Substitutions in a nanobody directed at an EFTu/EF1A C-terminal domain-containing protein

A tryptophan on a β-strand was the most distinctive residue of the site examined here, a partly hydrophobic and partly acidic surface of a translation elongation factor EFTu/EF1A C-terminal domain-containing protein from Xanthomonadaceae. The binder was a nanobody (VHH). All structures and all effects on binding were computed, and none has been checked by experiment.

Target sequence, possibly a single domain of the protein: MNPDVAIEVRFKTPDEGGRTKSIKAQTYSCPMLIDEEGYDCRLLLKGDEILLGERYVIDVKFMNADLVLPKLFVDKAISLWEGKIIATGRILRIYS

Starting nanobody sequence: QVQLQESGGGLVQAGESLRLSCAASGGTFRIATMGWFRQAPGKEREFVASIDWSRGTTYAMDFVKGRFTISRDNSKNTLYLQMNSLKPEDTAVYYCAAIVVTLVGGYRIFKLYWGQGTQVTVSS

Folding the sequences together gives this model.
Amino acid sequence: MNPDVAIEVRFKTPDEGGRTKSIKAQTYSCPMLIDEEGYDCRLLLKGDEILLGERYVIDVKFMNADLVLPKLFVDKAISLWEGKIIATGRILRIYS
Amino acid sequence: QVQLQESGGGLVQAGESLRLSCAASGGTFRIATMGWFRQAPGKEREFVASIDWSRGTTYAMDFVKGRFTISRDNSKNTLYLQMNSLKPEDTAVYYCAAIVVTLVGGYRIFKLYWGQGTQVTVSS
């Protein structure tokens, strides 16, 4: 699967209103919020464990890349949402 | 397009109760989630509680569990927050938020809307 962007992102701790457990999976699907609009995306975790409160660089694939990519640029602020904001970060790289 | 109107804020004494309401309107829309956030002076806006609109599943921060109850009325597109046993540290502007789903080109697009906020002040 070829990613569309890389993000630098931090998942919120439970005390910050985030998830209660870390994530260990090949992929993780959730909407990404960009300028208060959410777009379905898939985080390519490759089996790594993502600890809450720590920063990671994660490759991302969008379900609707043609609608999303024109809104993005390096350093663009983003959030991840799963019933609530669970992570915040920025676009680190856009793959062409 | 979606408008959120909060009501029910005010000045109360510690230990008293308030009930906040938030009505969503503005044409045809489908609510995915609604919730409450609050912002005290000099602090960042913080999540309080939310409810999955279709399933009714709720999420709430530990600092309000047992005191605050989130609920909704699907027929009125209205969100509620019952706040009991209020403390001075609950003093904040309370914001209603909604995530609404639409389809564009067959894909789901989620849009976050905010209300204007309602002041809650709890005196000792």
């Amino acid at each position: 699967m070829n990613p569309d962007v890389a993000i630098e992102v931090r998942f919120k701790t439970p005390d910050e209103g985030g998830r209660t457990k870390s994530i260990k999976a090949q992929t993780y699907s959730c909407p990404m919020l960009i300028d208060e609009e959410g777009y379905d995306c898939r985080l390519l975790l490759k089996g790594d464990e993502i600890l809450l409160g720590e920063r990671y660089v994660i490759d991302v694939k969008f379900m609707n890349a043609d609608l999303v990519l024109p809104k993005l640029f390096v350093d663009k602020a983003i959030s991840l949402w799963e019933g609530k904001i669970i992570a915040t970060g920025r676009i680190l790289r856009i793959y062409s | 397009q979606v408008q959120l109107q909060e009501s029910g804020g005010g000045l109360v004494q510690a230990g008293e109760s308030l009930r906040l309401s938030c009505a969503a309107s503005g044409g045809t829309f489908r609510i995915a989630t609604m919730g409450w956030f609050r912002q005290a002076p000099g602090k960042e806006r913080e999540f309080v509680a939310s409810i999955d609109w279709s399933r009714g599943t709720t999420y709430a921060m530990d600092f309000v569990k047992g005191r605050f109850t989130i609920s909704r009325d699907n027929s009125k597109n209205t969100l509620y927050l019952q706040m009991n046993s209020l403390k001075p540290e609950d003093t904040a502007v309370y914001y209603c938020a909604a995530i609404v789903v639409t389809l564009v080109g067959g894909y789901r697009i989620f849009k976050l809307y905010w209300g204007q906020g309602t002041q809650v002040t709890v005196s000792s």

Residues are numbered sequentially along each chain, not by an antibody scheme, and all substitutions were in the nanobody. In the starting model, the target tryptophan, W81, was contacted by T33 of CDR1 and by I99 and F110 of CDR3. The end of CDR3 ran alongside target residues E36 to D40, with backbone hydrogen bonds from F110 to target G38 and from L112 to target E36, and a salt bridge from R108 to target D40. Nanobody V104 and Y107 lay against target L67 and the M63–N64 loop, respectively, while framework F47 and M61 met target K84 and G17. Each variant was built on, and compared with, the best design up to that point, called the working design.

F110T made the modelled interaction much weaker. The CDR3 phenylalanine had rested against target P31, G38 and W81, and the threonine variant could not be placed on the target with confidence. Glycine has no side chain and leaves room for a ring to lie close to the backbone, so a short, polar threonine probably left that space unfilled.

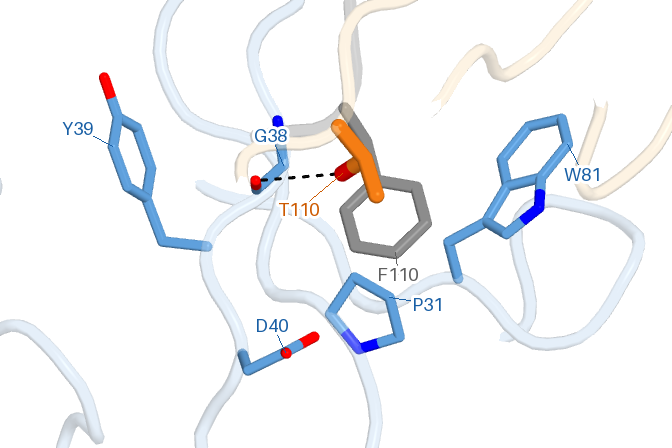
F110T is shown with target P31, G38, Y39, D40 and W81, with the old side chain in gray, the new one in orange and target residues in blue. Here and below, any dashes link polar atoms that lie close in one sampled model; the text goes by what most predictions agree on, which may be fewer bonds.

Y107E also weakened the modelled interaction greatly. This CDR3 tyrosine had covered target M63 and N64, whereas the glutamate variant gave no reliable complex. A carboxylate is a poor partner for methionine and is costly to shield from water, which may explain why it could not stand in for the ring.

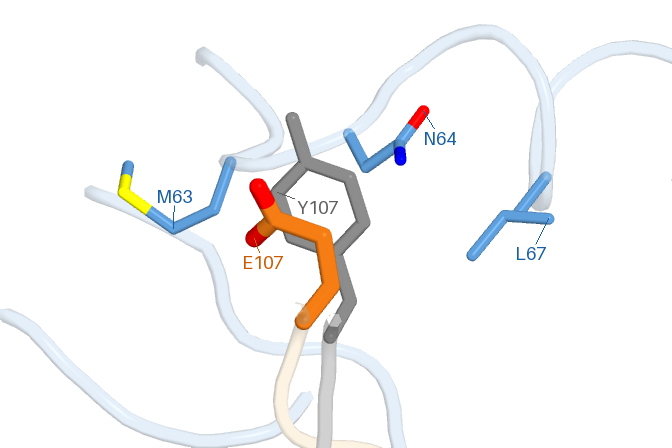
Y107E is shown beside target M63, N64 and L67.

With L112Y, the modelled interaction became weaker. The leucine, near the end of CDR3, had lain against target E36 and hydrogen-bonded to its backbone. The position of the tyrosine variant was uncertain, so no new contacts could be assigned. The longer, more rigid side chain may have been hard to accommodate so close to the paired backbones. The starting sequence remained the working design.

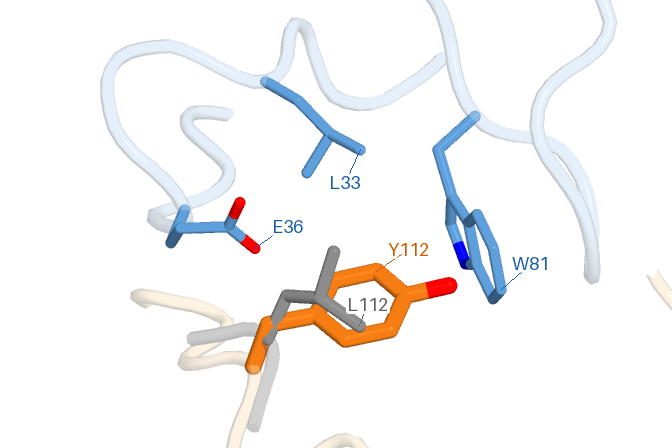
L112Y is shown with target L33, E36 and W81.

I99L made the modelled interaction much stronger. Both the old and the new CDR3 side chain touched target W81, but with leucine present, nanobody L112 also reached W81 and Y59 of CDR2 settled against target G83. Leucine has the same composition as isoleucine but branches one carbon farther from the backbone. That shape probably suited the indole ring better and let neighbouring residues close in. I99L was carried into the working design.

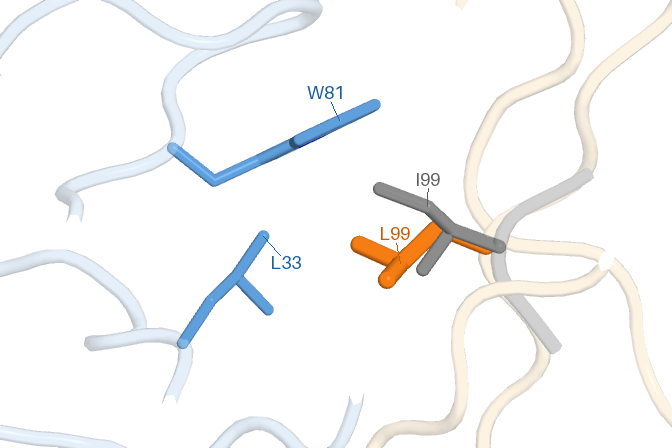
I99L is shown next to target L33 and W81.

A32N strengthened the modelled interaction further and was retained. The CDR1 alanine had made no persistent contact with the target, and the asparagine only grazed target W81. So marginal a contact does not readily explain the gain. An effect on the conformation of CDR1, beside T33, was possible but not demonstrated.

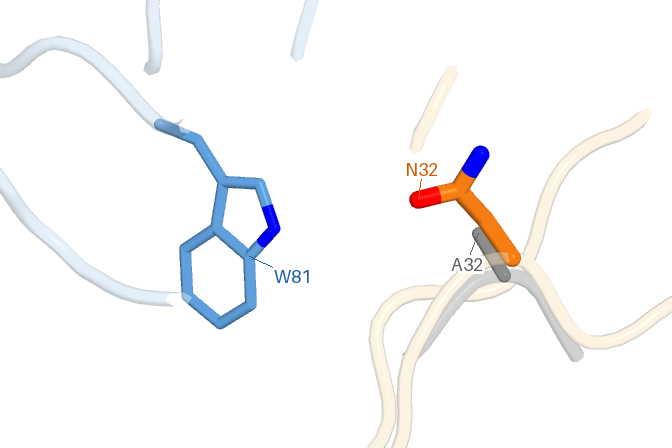
A32N is shown with target W81.

W53L + I109V gave a stronger modelled interaction, and both substitutions entered the working design. Position 53 in CDR2 had no lasting target contact as either tryptophan or leucine. In CDR3, I109 had touched target Y39 and L67, and the smaller valine kept only Y39. Elsewhere, R55 of CDR2 gained a salt bridge to target E82. Removing the bulky tryptophan may have let CDR2 bring this arginine toward the acid, but the two substitutions were not tested separately and neither can be given the credit.

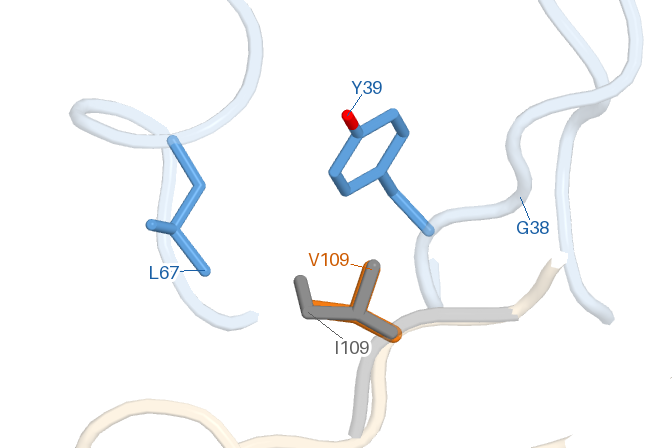
I109V is shown with target G38, Y39 and L67.

F110L left the modelled interaction much weaker than that of the working design, in which the phenylalanine now lay against target P31, G38 and D40. Leucine kept P31, G38 and the backbone hydrogen bond but no longer reached D40, and nanobody R108 also stopped packing against that aspartate. Hydrophobicity alone thus appeared insufficient. A flat ring probably spanned this stretch of strand in a way that a branched aliphatic group could not.

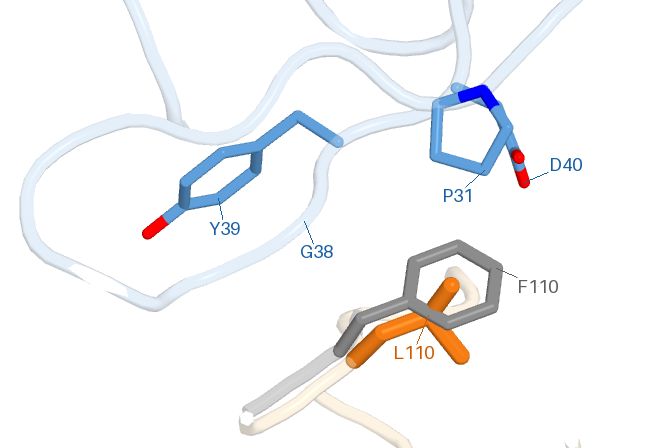
F110L is shown against target P31, G38, Y39 and D40.

V109W left the modelled interaction essentially unchanged. Like valine, the tryptophan touched target Y39, and it added both packing and a hydrogen bond with target E37. These brought no net benefit, perhaps because they formed at an exposed edge where water competes for the glutamate. The position evidently had room for a large side chain, but valine stayed in the working design.

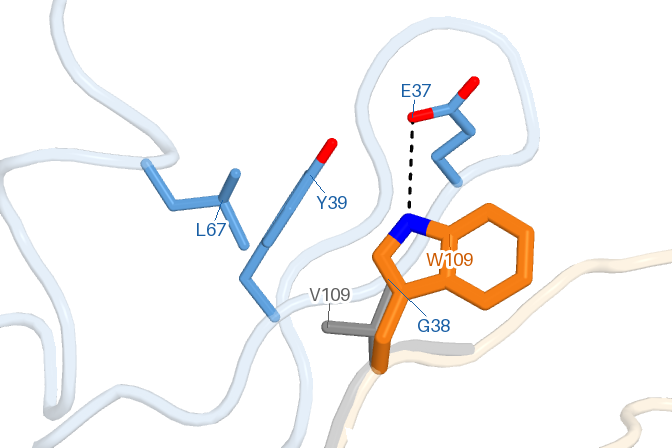
V109W is shown with target E37, G38, Y39 and L67.

K111S made no appreciable difference to the modelled interaction and was not adopted. The CDR3 lysine had only brushed target E36 and E37, and serine kept a faint contact with E36. Although a positive charge would seem well suited to these glutamates, the lysine had formed no salt bridge and appeared to contribute little.

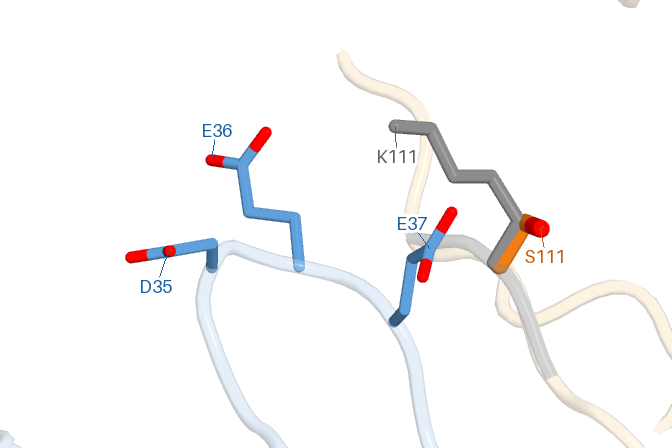
K111S is shown near target D35, E36 and E37.

Y59N + L99P weakened the modelled interaction sharply. In CDR2, Y59 had covered target G83 and K84, whereas asparagine scarcely reached K84. In CDR3, proline retained only a trace of the leucine's contact with target W81. Nanobody T33 lost its hydrogen bond to W81 and its packing against W81 and G83. Framework F37 and CDR3 F110 came into contact with W81, and F110 also with target L33, but this did not compensate. Both substitutions shortened side chains at the interface, and proline also restricts the backbone, so either or both could have been responsible.

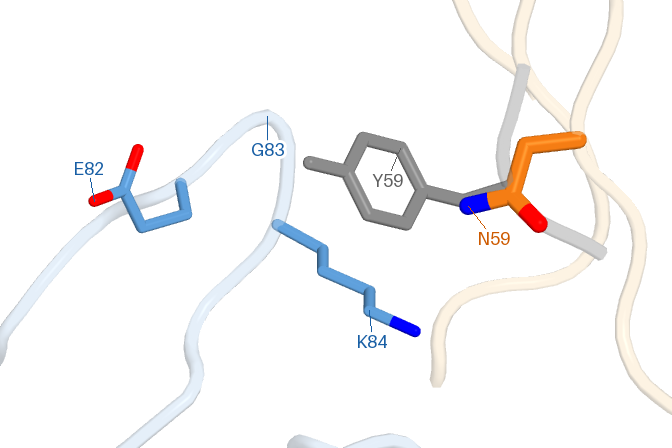
Y59N is shown with target E82, G83 and K84.

After F110Y + K111R, the modelled interaction was about as strong as before. Tyrosine preserved the phenylalanine's contacts with target P31, G38 and D40, including the backbone hydrogen bond, and added a hydrogen bond to D40. Arginine, unlike the loosely placed lysine, packed against target E36 and formed a salt bridge with E37. Polar groups must give up water in order to pair, which may be why these additions yielded no net gain. The pair was not carried forward.

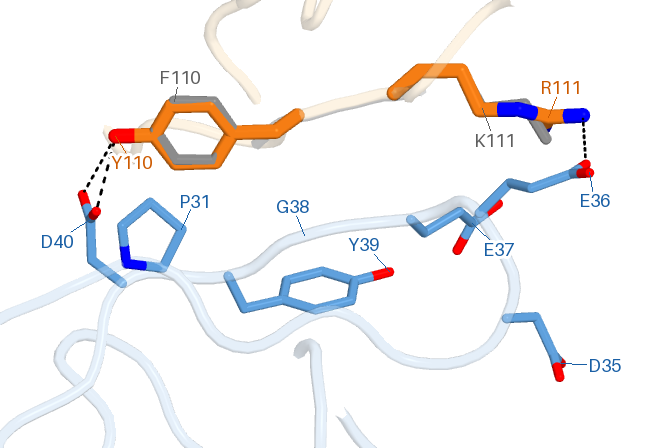
F110Y + K111R is shown with target P31, D35, E36, E37, G38, Y39 and D40.

F110W produced a much weaker modelled interaction. Tryptophan kept the contacts of phenylalanine, extended to target Y39 and hydrogen-bonded to target D40, while nanobody M61 gained a contact with target E16. However, the hydrogen bond from nanobody T33 to target W81 and the salt bridge from nanobody R55 to target E82 both disappeared. The double ring may have shifted the whole nanobody, adding local contacts at the expense of those made by CDR1 and CDR2.

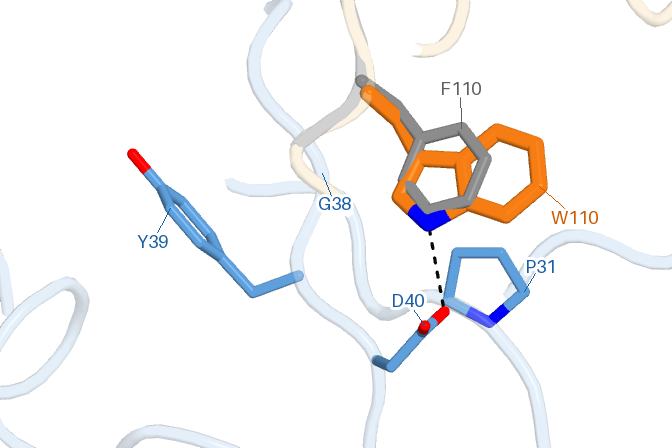
F110W is shown against target P31, G38, Y39 and D40.

With S50N, the modelled interaction weakened. Serine and asparagine at this CDR2 position both hydrogen-bonded to the backbone of target G83. Around the asparagine, however, nanobody T33 lost its hydrogen bond to target W81, R55 its salt bridge to target E82, and Y59 its contact with G83. The larger amide probably held the target loop slightly away from the nanobody, where the small hydroxyl had allowed a close approach.

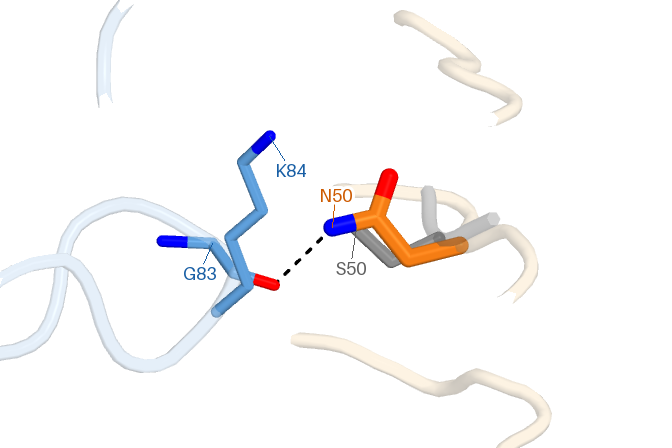
S50N is shown beside target G83 and K84.

Y59L likewise made the modelled interaction weaker. Leucine still touched target G83 and K84, as tyrosine had, but the hydrogen bond from nanobody T33 to target W81 was lost. A broad ring may support the glycine and the aliphatic part of the lysine better than leucine does, helping to hold the nearby tryptophan in register.

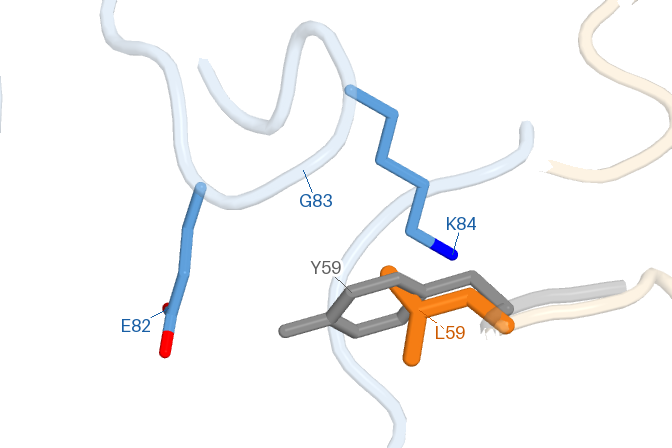
Y59L is shown with target E82, G83 and K84.

For L99M + K111R, the modelled interaction was weaker. Methionine maintained the contact with target W81 and also reached target L33. Arginine lay against target E36, this time without a salt bridge to E37, and nanobody T33 again lost its hydrogen bond to W81. Since K111R had been tolerated alongside F110Y, the longer and more flexible methionine was the likelier cause, although it was not tested alone.

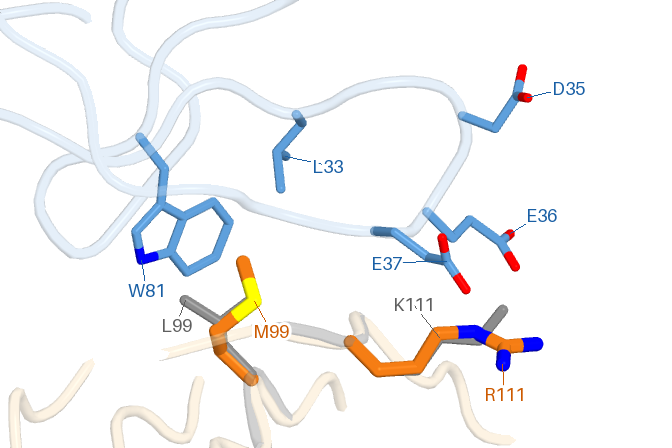
L99M + K111R is shown with target L33, D35, E36, E37 and W81.

V109L + F110Y neither strengthened nor weakened the modelled interaction noticeably. Leucine touched target Y39 just as valine had. Tyrosine again reproduced the phenylalanine's contacts with target P31, G38 and D40 and added a hydrogen bond to D40. This was consistent with a permissive position 109 and with room for a hydroxyl on the ring at 110. The working design was left as it was.

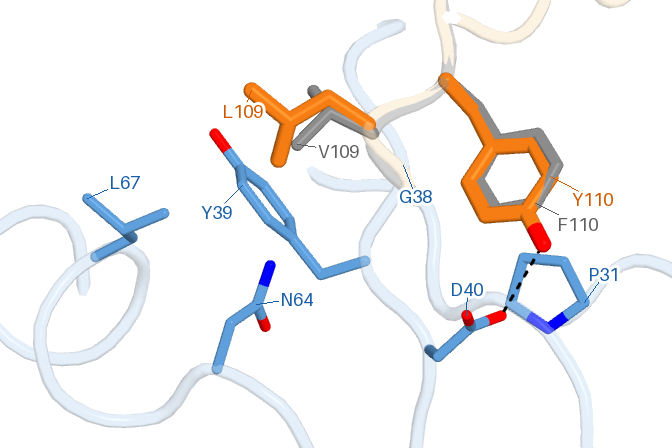
V109L + F110Y is shown with target P31, G38, Y39, D40, N64 and L67.

The best design overall carried A32N + W53L + I99L + I109V. Its modelled interaction was much stronger than that of the starting nanobody, and its interface was predicted with confidence.

Final nanobody sequence: QVQLQESGGGLVQAGESLRLSCAASGGTFRINTMGWFRQAPGKEREFVASIDLSRGTTYAMDFVKGRFTISRDNSKNTLYLQMNSLKPEDTAVYYCAALVVTLVGGYRVFKLYWGQGTQVTVSS

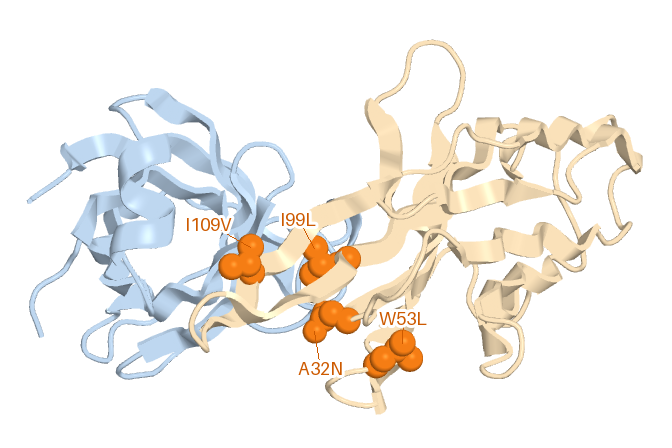
The final complex is shown with the target in pale blue, the nanobody in pale orange and the side chains that differ from the start as orange spheres.

Taken together, the predictions favored a binder that fits closely around target W81 and the following E82–K84 stretch while pairing its CDR3 backbone with target E36 and G38. On the W81 side, they favored leucine at nanobody position 99, a small hydroxyl at 50 and tyrosine at 59. The accompanying hydrogen bond from T33 to W81 was lost in several variants with weaker predicted binding. Asparagine was preferred to alanine at 32, for unclear reasons. Arginines at 55 and 108 paired with target E82 and D40, although neither was varied.

Along CDR3, the predictions favored a single six-membered aromatic ring at 110, over target P31 and G38, with phenylalanine retained and tyrosine tolerated in paired substitutions. They also favored keeping tyrosine at 107 against target M63 and N64, and leucine at 112 between target E36 and W81. Positions 109 and 111 accepted varied side chains, and extra polar contacts with target E37 or D40 brought no predicted gain. The models argued against threonine, leucine or tryptophan at 110, an acid at 107, tyrosine at 112, asparagine at 50 and loss of the ring at 59. Less certainly, they disfavored proline or methionine at 99. Added contacts were of little predicted value when they came at the cost of the fit around W81.